Designing a minibinder for a peptidase A2 domain-containing protein

The target is a peptidase A2 domain-containing protein from Bacteroidota, possibly just one domain of it.

Target sequence: MKINALTIKAKSLLNAIVTPVTLKNTFDGKYIKTNGIWDTGATNSVITRSSACQLGLVPTGRTIVNGVHGAKEVNSYFINITLNNNNITLDVVVTECEELSSNKDIGMLIGMDIITTGDFSITNYNKHTTMSFRTPSIQTIDFVRGMKEGVNVVKDKIPGRNDPCPCGSGKKYKHCCGNK

Starting binder sequence: RSAYVDEQIEYFEQYGVPVTEEDKENVDVYKDEDDNYVLETESVIGIISPDGSSPTIEYNSNSPMLQ

Predicted starting complex, target first:
Amino acid sequence: MKINALTIKAKSLLNAIVTPVTLKNTFDGKYIKTNGIWDTGATNSVITRSSACQLGLVPTGRTIVNGVHGAKEVNSYFINITLNNNNITLDVVVTECEELSSNKDIGMLIGMDIITTGDFSITNYNKHTTMSFRTPSIQTIDFVRGMKEGVNVVKDKIPGRNDPCPCGSGKKYKHCCGNK
Amino acid sequence: RSAYVDEQIEYFEQYGVPVTEEDKENVDVYKDEDDNYVLETESVIGIISPDGSSPTIEYNSNSPMLQ
Repeated sequence: MKINALTIKAKSLLNAIVTPVTLKNTFDGKYIKTNGIWDTGATNSVITRSSACQLGLVPTGRTIVNGVHGAKEVNSYFINITLNNNNITLDVVVTECEELSSNKDIGMLIGMDIITTGDFSITNYNKHTTMSFRTPSIQTIDFVRGMKEGVNVVKDKIPGRNDPCPCGSGKKYKHCCGNK
Repeated sequence: RSAYVDEQIEYFEQYGVPVTEEDKENVDVYKDEDDNYVLETESVIGIISPDGSSPTIEYNSNSPMLQ
């Protein structure tokens, strides 16, 4: 089983997860390169009207979407997307919106229809955001169970000076984490 | 700047690594110890596995993608 992945790293905290994406008209192969913003709060993926127009897309249907301004009927399209890994390409039905961001370089919202095809993670260790996505899904990660390894789960409790150090070094606490 | 470096820049841009005109003045291209292809500039680092299955884009704080 071949695993394909992509990673974005920043030396700061990110306010949004944005990755390069290629959108393709499946009928004629015309494509555009834009950026997709990842949104776990979106049930389905969305493209801008500008992206649909640039691709010359023909609607495959109409969908009623509920937004902050009430219900609105919008076009839906069948498109192909390629993430910033040429081996991760998907056919997806997307809905249309007018604009996703004041930054006009965002042509797509990547929703749970795409996210659930693999494993998606965001970490912010040392205020450096790292985002990764891989397909297919190969692992369940559970911070409650996994946080007991390599992390002191009893940090509200001070070990005795001669107790084994909770870091797992094999040293007494006074000679390891308790040594000033 | 050599034609080889220009070819490497195009390769990384195919994976979406944003190489600015300013970055093109100071580009380093090499293979790392795991045989990944690396393109490194002041604003971005692109890393592409030998088979293309695991690209990484690392943005420095001055990258236009973060501004």

Every structure and every effect on binding described here is a computed prediction rather than a measurement.

1. Is binding impaired by the binder mutations Ser53Tyr + Ile57Gln? Prediction: Yes, severely. In the starting design, our first baseline, binder Ser53 hydrogen-bonds to target Ala5 and Asn85, while binder Ile57 pairs its backbone with target Thr7 and Lys9 and rests against Ile8 and Pro20. The variant cannot be placed reliably on the target. Polar glutamine may suit that nonpolar patch poorly, but either mutation could be responsible.

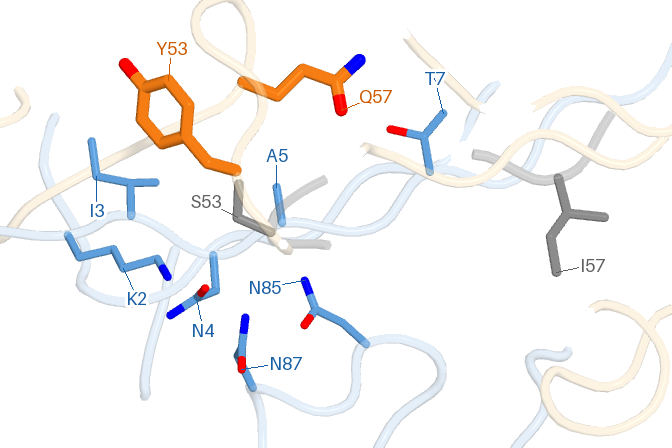
Ser53Tyr + Ile57Gln overlaid on the earlier pose, with old side chains in gray, new ones in orange and target residues, including Ala5, Thr7 and Asn85, in blue. Only one of the repeated predictions is pictured each time, with dashes for its possible hydrogen bonds; some don't hold up in repeat predictions, and the text doesn't count them.

2. Which word fits the binding of Ser54Pro + Tyr59Trp, stronger or weaker? Prediction: Much weaker. Binder Ser54 only grazes the target, whereas Tyr59 lies against target Ile8 and forms backbone hydrogen bonds with Lys9 and Lys11. No dependable complex emerges with both replaced. Proline lacks an amide hydrogen and could distort the binder's contact strand, though its effect is not separated from tryptophan's.

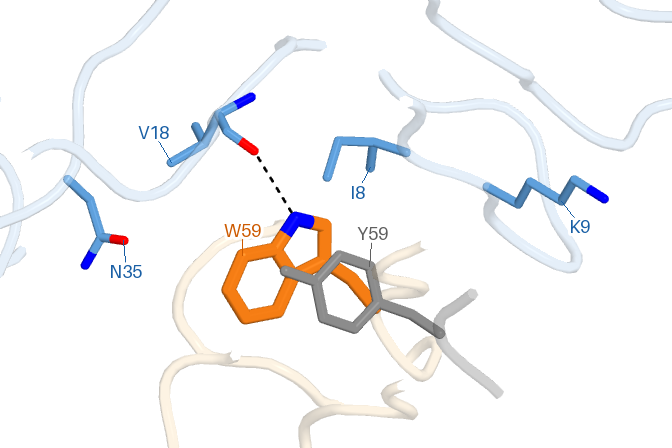
Tyr59Trp beside target Ile8, Lys9, Val18 and Asn35.

3. Could Ser53Arg weaken the interaction with the target? Prediction: Unlikely; it should strengthen it greatly. This binder loop position keeps its backbone hydrogen bonds to target Ala5 and Asn85, and arginine adds a hydrogen bond to Asn4 and packing against Lys2. The long side chain's extra contacts apparently outweigh the cost of bringing two positive charges together. Ser53Arg joins the baseline.

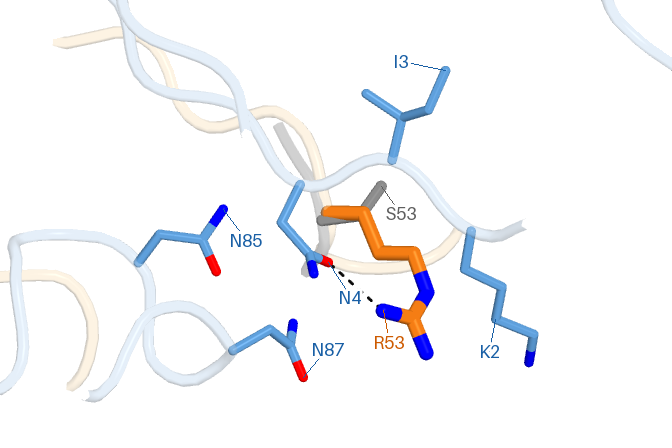
Ser53Arg among target Lys2, Ile3, Asn4, Asn85 and Asn87.

4. Is it true, as a colleague thinks, that Gln14Glu + Tyr59Arg binds more poorly than the baseline? Prediction: Yes, far more poorly. Gln14, in the binder's first helix, only skims target Asn86, while binder Tyr59 contacts target Ile8 and Lys9. The variant's position on the target is uncertain. Trading an aromatic ring for a positive charge near Lys9 is a plausible cause, although the glutamate may contribute.

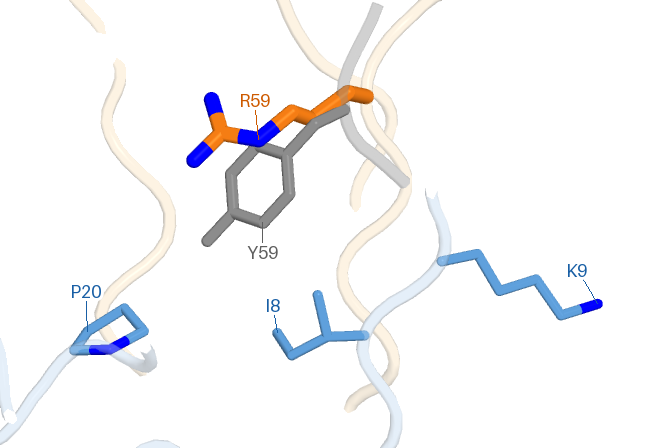
Tyr59Arg overlaid on the earlier pose, near target Ile8, Lys9 and Pro20.

5. Following Tyr59Ala + Met65Phe, how does binding compare with the baseline? Prediction: It is far worse. Alanine removes the binder ring that lies against target Ile8, and phenylalanine puts a rigid ring in a binder loop that only brushes target Val18 and Asn35. No convincing bound arrangement results. Lost packing at position 59 could explain this, as could an awkward fit at 65.

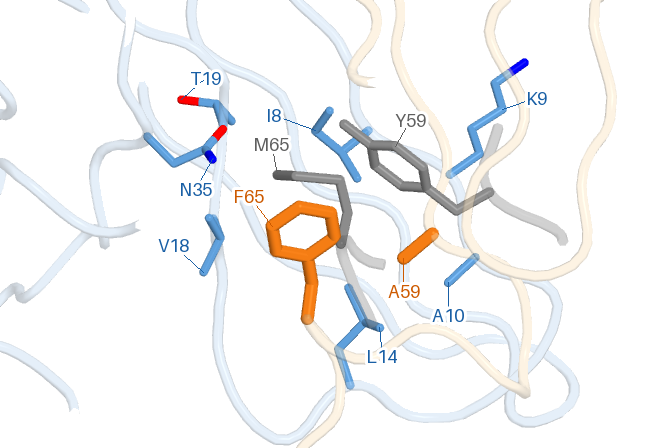
Tyr59Ala + Met65Phe with target residues including Ile8, Lys9, Val18 and Asn35.

6. Can you tell whether Gly16Trp + Arg53Thr damages the interface? Prediction: Yes, binding likely suffers badly. The binder no longer settles into a clear pose. Threonine is probably too short to reproduce arginine's contacts with target Lys2 and Asn4, and tryptophan may crowd the binder loop where Gly16 just reaches target Pro20. The two effects cannot be separated here.

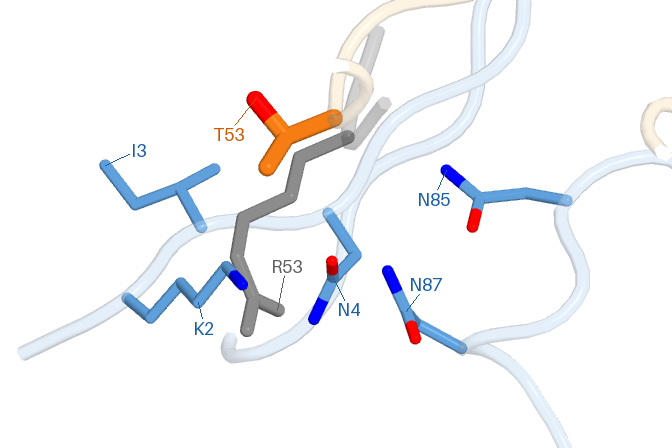
Arg53Thr near target Lys2, Asn4 and Asn85.

7. Is binding impaired by Gln14Thr + Tyr15Val? Prediction: Yes, greatly. Tyr15 in the binder helix rests against target Asn85, but valine makes only glancing contact with Asn84, Asn85 and Asn86. Binder position 14 stays peripheral, and binder Pro55 loses its packing on target Leu6. The shorter residue may lack the necessary reach, and two beta-branched residues may also unsettle the helix.

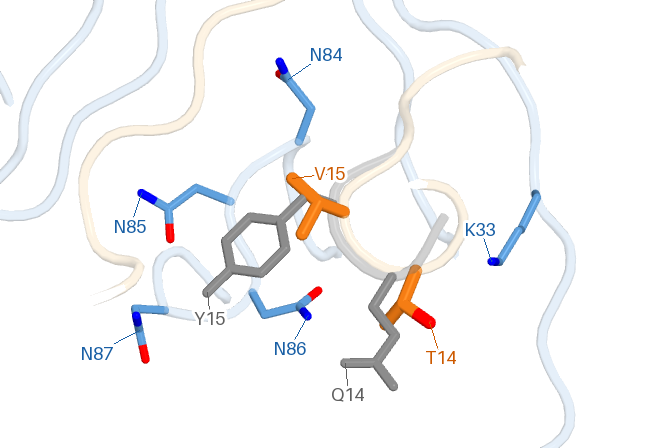
Gln14Thr + Tyr15Val facing target Lys33 and Asn84 through Asn87.

8. Stronger or weaker: which describes the binding of Pro55Arg + Tyr59His? Prediction: Weaker, by a wide margin. Binder Pro55 sits against target Leu6 and Asn85 and shares a backbone hydrogen bond with Thr7, while binder Tyr59 covers target Ile8. The variant has no trustworthy placement. Both mutations put more polar groups beside nonpolar target side chains, so either may be costly.

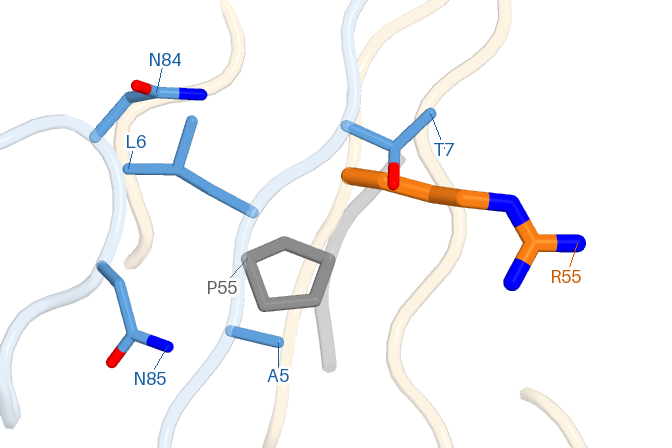
Pro55Arg overlaid on the earlier pose, near target Leu6, Thr7 and Asn85.

9. Could Gln14Asp + Tyr59Trp weaken the interaction? Prediction: Unlikely; it should strengthen it. Binder Asp14 forms a salt bridge with target Lys33, where glutamine made hardly any contact. Binder Trp59 keeps the backbone hydrogen bond to target Lys9 but loses tyrosine's packing on Ile8. The charge pair is a tempting explanation, yet neither mutation is tested alone. Since tryptophan is acceptable here, Ser54Pro becomes the likelier culprit in variant 2. Both Asp14 and Trp59 enter the baseline.

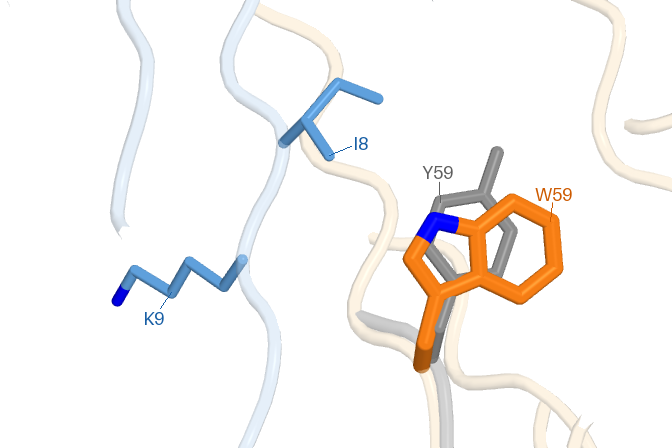
Tyr59Trp beside target Ile8 and Lys9, with the earlier binder overlaid on the variant's pose.

10. A colleague expects Ile57Thr to bind more poorly than the baseline; do you agree? Prediction: Your colleague is right, and the loss is large. Binder Ile57 contacts target Ile8 and Pro20 while its backbone pairs with Thr7 and Lys9. Threonine is also beta-branched and suits strands, yet the complex becomes ill-defined. This single mutation suggests that the position needs nonpolar bulk, which also fits the glutamine in variant 1.

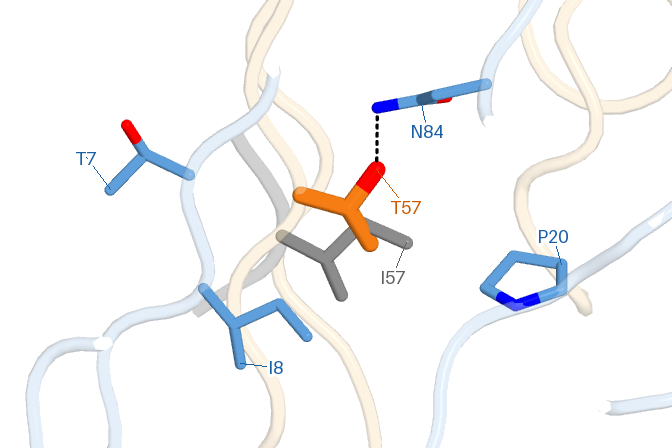
Ile57Thr with target Thr7, Ile8, Pro20 and Asn84.

11. After Glu40Ala, how does the binder compare with the baseline? Prediction: It binds comparably. Neither residue at this position, in the binder's second strand, makes lasting contact with the target, which probably explains the tolerance. Binder Met65 gains packing against target Val18 without an evident benefit. The baseline keeps Glu40.

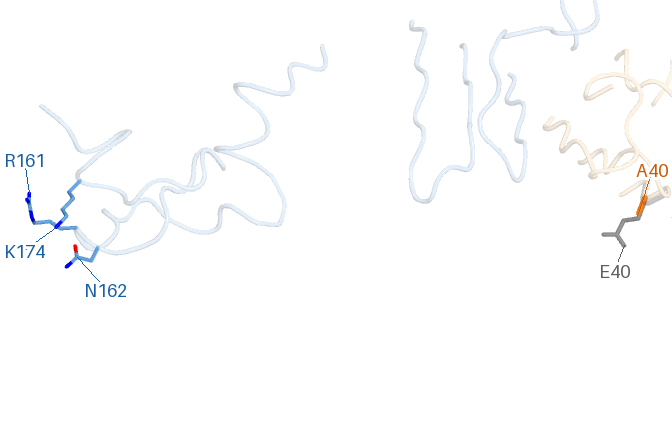
Glu40Ala shown with target Arg161, Asn162 and Lys174.

12. Would you say that Glu33Met + Glu58Ala damages the interface? Prediction: Yes, binding likely suffers greatly. Binder loop position 33 has no consistent target contact before or after. Binder Glu58 lies along target Lys9, which alanine scarcely reaches. Losing that packing, along with a negative charge near the lysine, seems the likelier cause, though an indirect effect of Met33 remains possible.

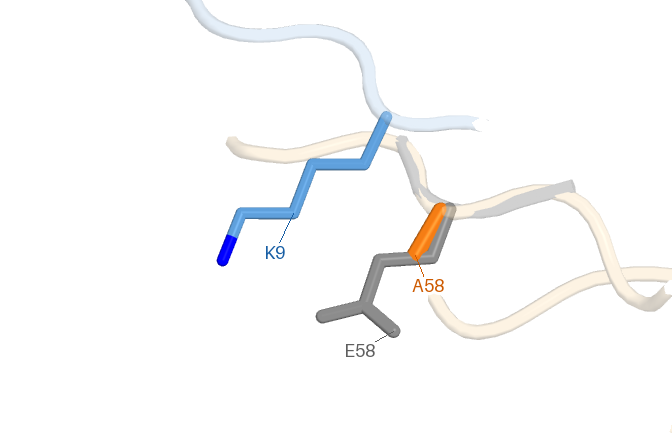
Glu58Ala next to target Lys9.

13. Does Thr56Tyr impair binding? Prediction: Yes, sharply. Binder Thr56 nestles against target Thr7 and Lys9 in the middle of the paired strands, and with tyrosine there is no reliable binding mode. A compact, beta-branched side chain seems to fit this spot, where a large ring may disturb the pairing.

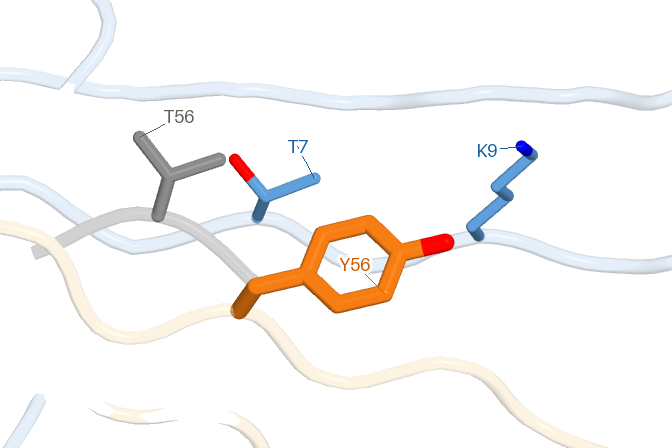
Thr56Tyr beside target Thr7 and Lys9.

14. Pick the word for the binding of Thr41Ala + Pro55Val: stronger or weaker? Prediction: Stronger. Binder Val55 retains proline's packing against target Leu6 and Asn84 and its backbone hydrogen bond with Thr7, then adds another with Ala5. Unlike proline, valine has an amide hydrogen to donate, which plausibly extends the strand pairing. Binder Tyr15 also gains contact with target Asn84, and binder Trp59 with target Ile8 and Pro20. Binder position 41 makes no stable contact either way, but could act indirectly. Both mutations are carried forward.

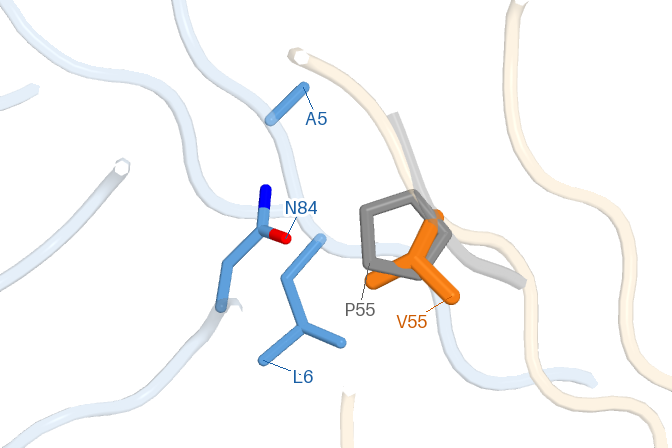
Pro55Val with target Ala5, Leu6 and Asn84.

15. Could Gly16Ala + Leu66Ala weaken the interaction? Prediction: Yes, it likely does. Both binder loop positions touch the target only lightly before and after, 16 near target Pro20 and 66 near Leu14, so their own contacts explain little. Elsewhere, binder Tyr15 and Arg53 lose contacts with target Asn84, and binder Trp59 loses its packing on target Pro20. One or both mutations may shift how the binder sits.

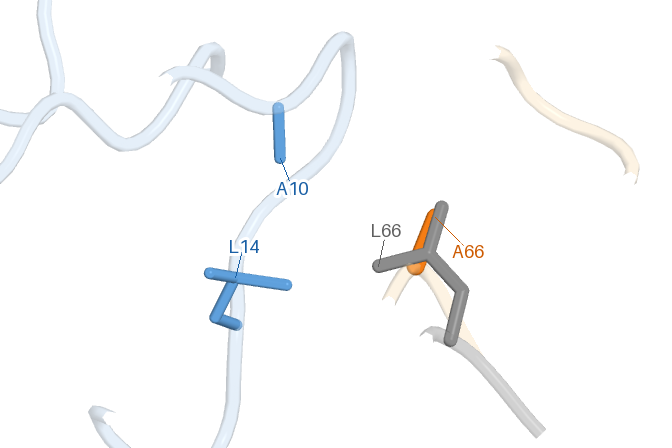
Leu66Ala near target Ala10 and Leu14.

16. Is a colleague right to think that Ser54Asn binds more poorly than the baseline? Prediction: No, binding is comparable. Although it lies in the binder's contact strand, Ser54 merely grazes target Ala5 and Asn84, and asparagine adds only a faint touch on Ile3. Binder Ile57 gains packing on target Leu6 while binder Tyr15 loses it on target Asn84, perhaps an even trade. Ser54 stays.

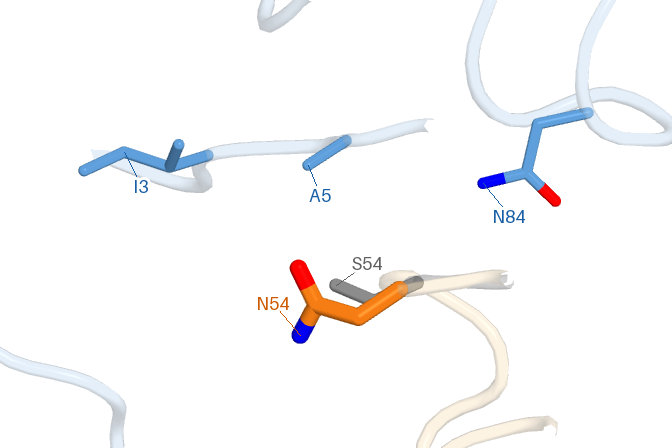
Ser54Asn near target Ile3, Ala5 and Asn84, with the earlier binder overlaid on the variant's pose.

17. Following Asp14Ser, how does binding compare with the baseline? Prediction: It is about the same. In the current baseline, binder Asp14 no longer forms its salt bridge with target Lys33 and only skims Asn85, as serine does. The charge pair seen in variant 9 therefore appears dispensable in this setting. The baseline keeps Asp14.

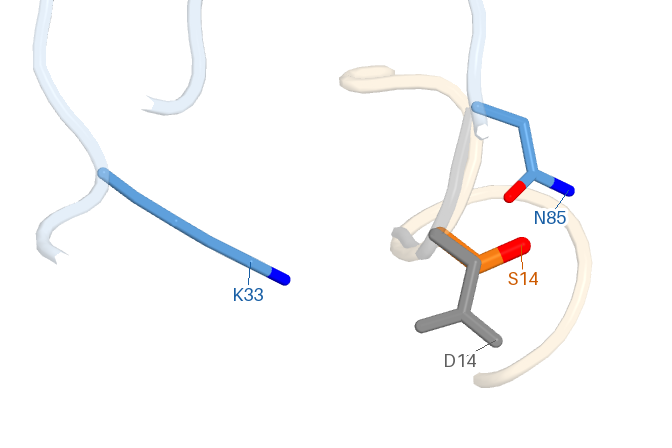
Asp14Ser with target Lys33 and Asn85.

The best design overall is variant 14, which carries Gln14Asp + Thr41Ala + Ser53Arg + Pro55Val + Tyr59Trp. It is predicted to bind far better than the starting design, and its interface is modelled with confidence.

Final binder sequence: RSAYVDEQIEYFEDYGVPVTEEDKENVDVYKDEDDNYVLEAESVIGIISPDGRSVTIEWNSNSPMLQ

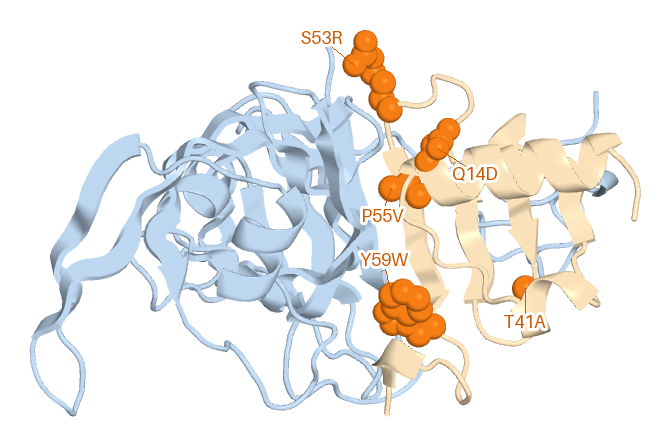
The whole final complex, with the target in pale blue, the binder in pale orange and side chains that differ from the start as orange spheres.

The predictions favor a binder whose residues 53 to 59 pair, backbone to backbone, with the target strand at Ala5, Thr7 and Lys9. Along this binder segment, they favor arginine at 53 to reach target Lys2 and Asn4, and a compact nonpolar residue with a free amide hydrogen, such as valine, at 55 against target Leu6. Threonine suits 56, hydrophobic isoleucine suits 57 against target Ile8 and Pro20, and glutamate probably suits 58 beside target Lys9. A large aromatic ring appears best at 59, although every change there comes with a second mutation.

Around that strand, binder Tyr15 rests on target Asn84 and Asn85, binder Pro18 on target Pro20, and binder Met65 on target Val18 and Asn35, while binder Gly52 hydrogen-bonds to target Asn87. The binder tolerates serine at 14, alanine at 40 and asparagine at 54. The predictions most clearly discourage a bulky ring at 56 and a polar residue at 57. Less certainly, because the evidence comes from paired mutations, they discourage proline at 54, shorter side chains at 15, 53, 58 and 59, arginine at 55 or 59, and replacing Gly16.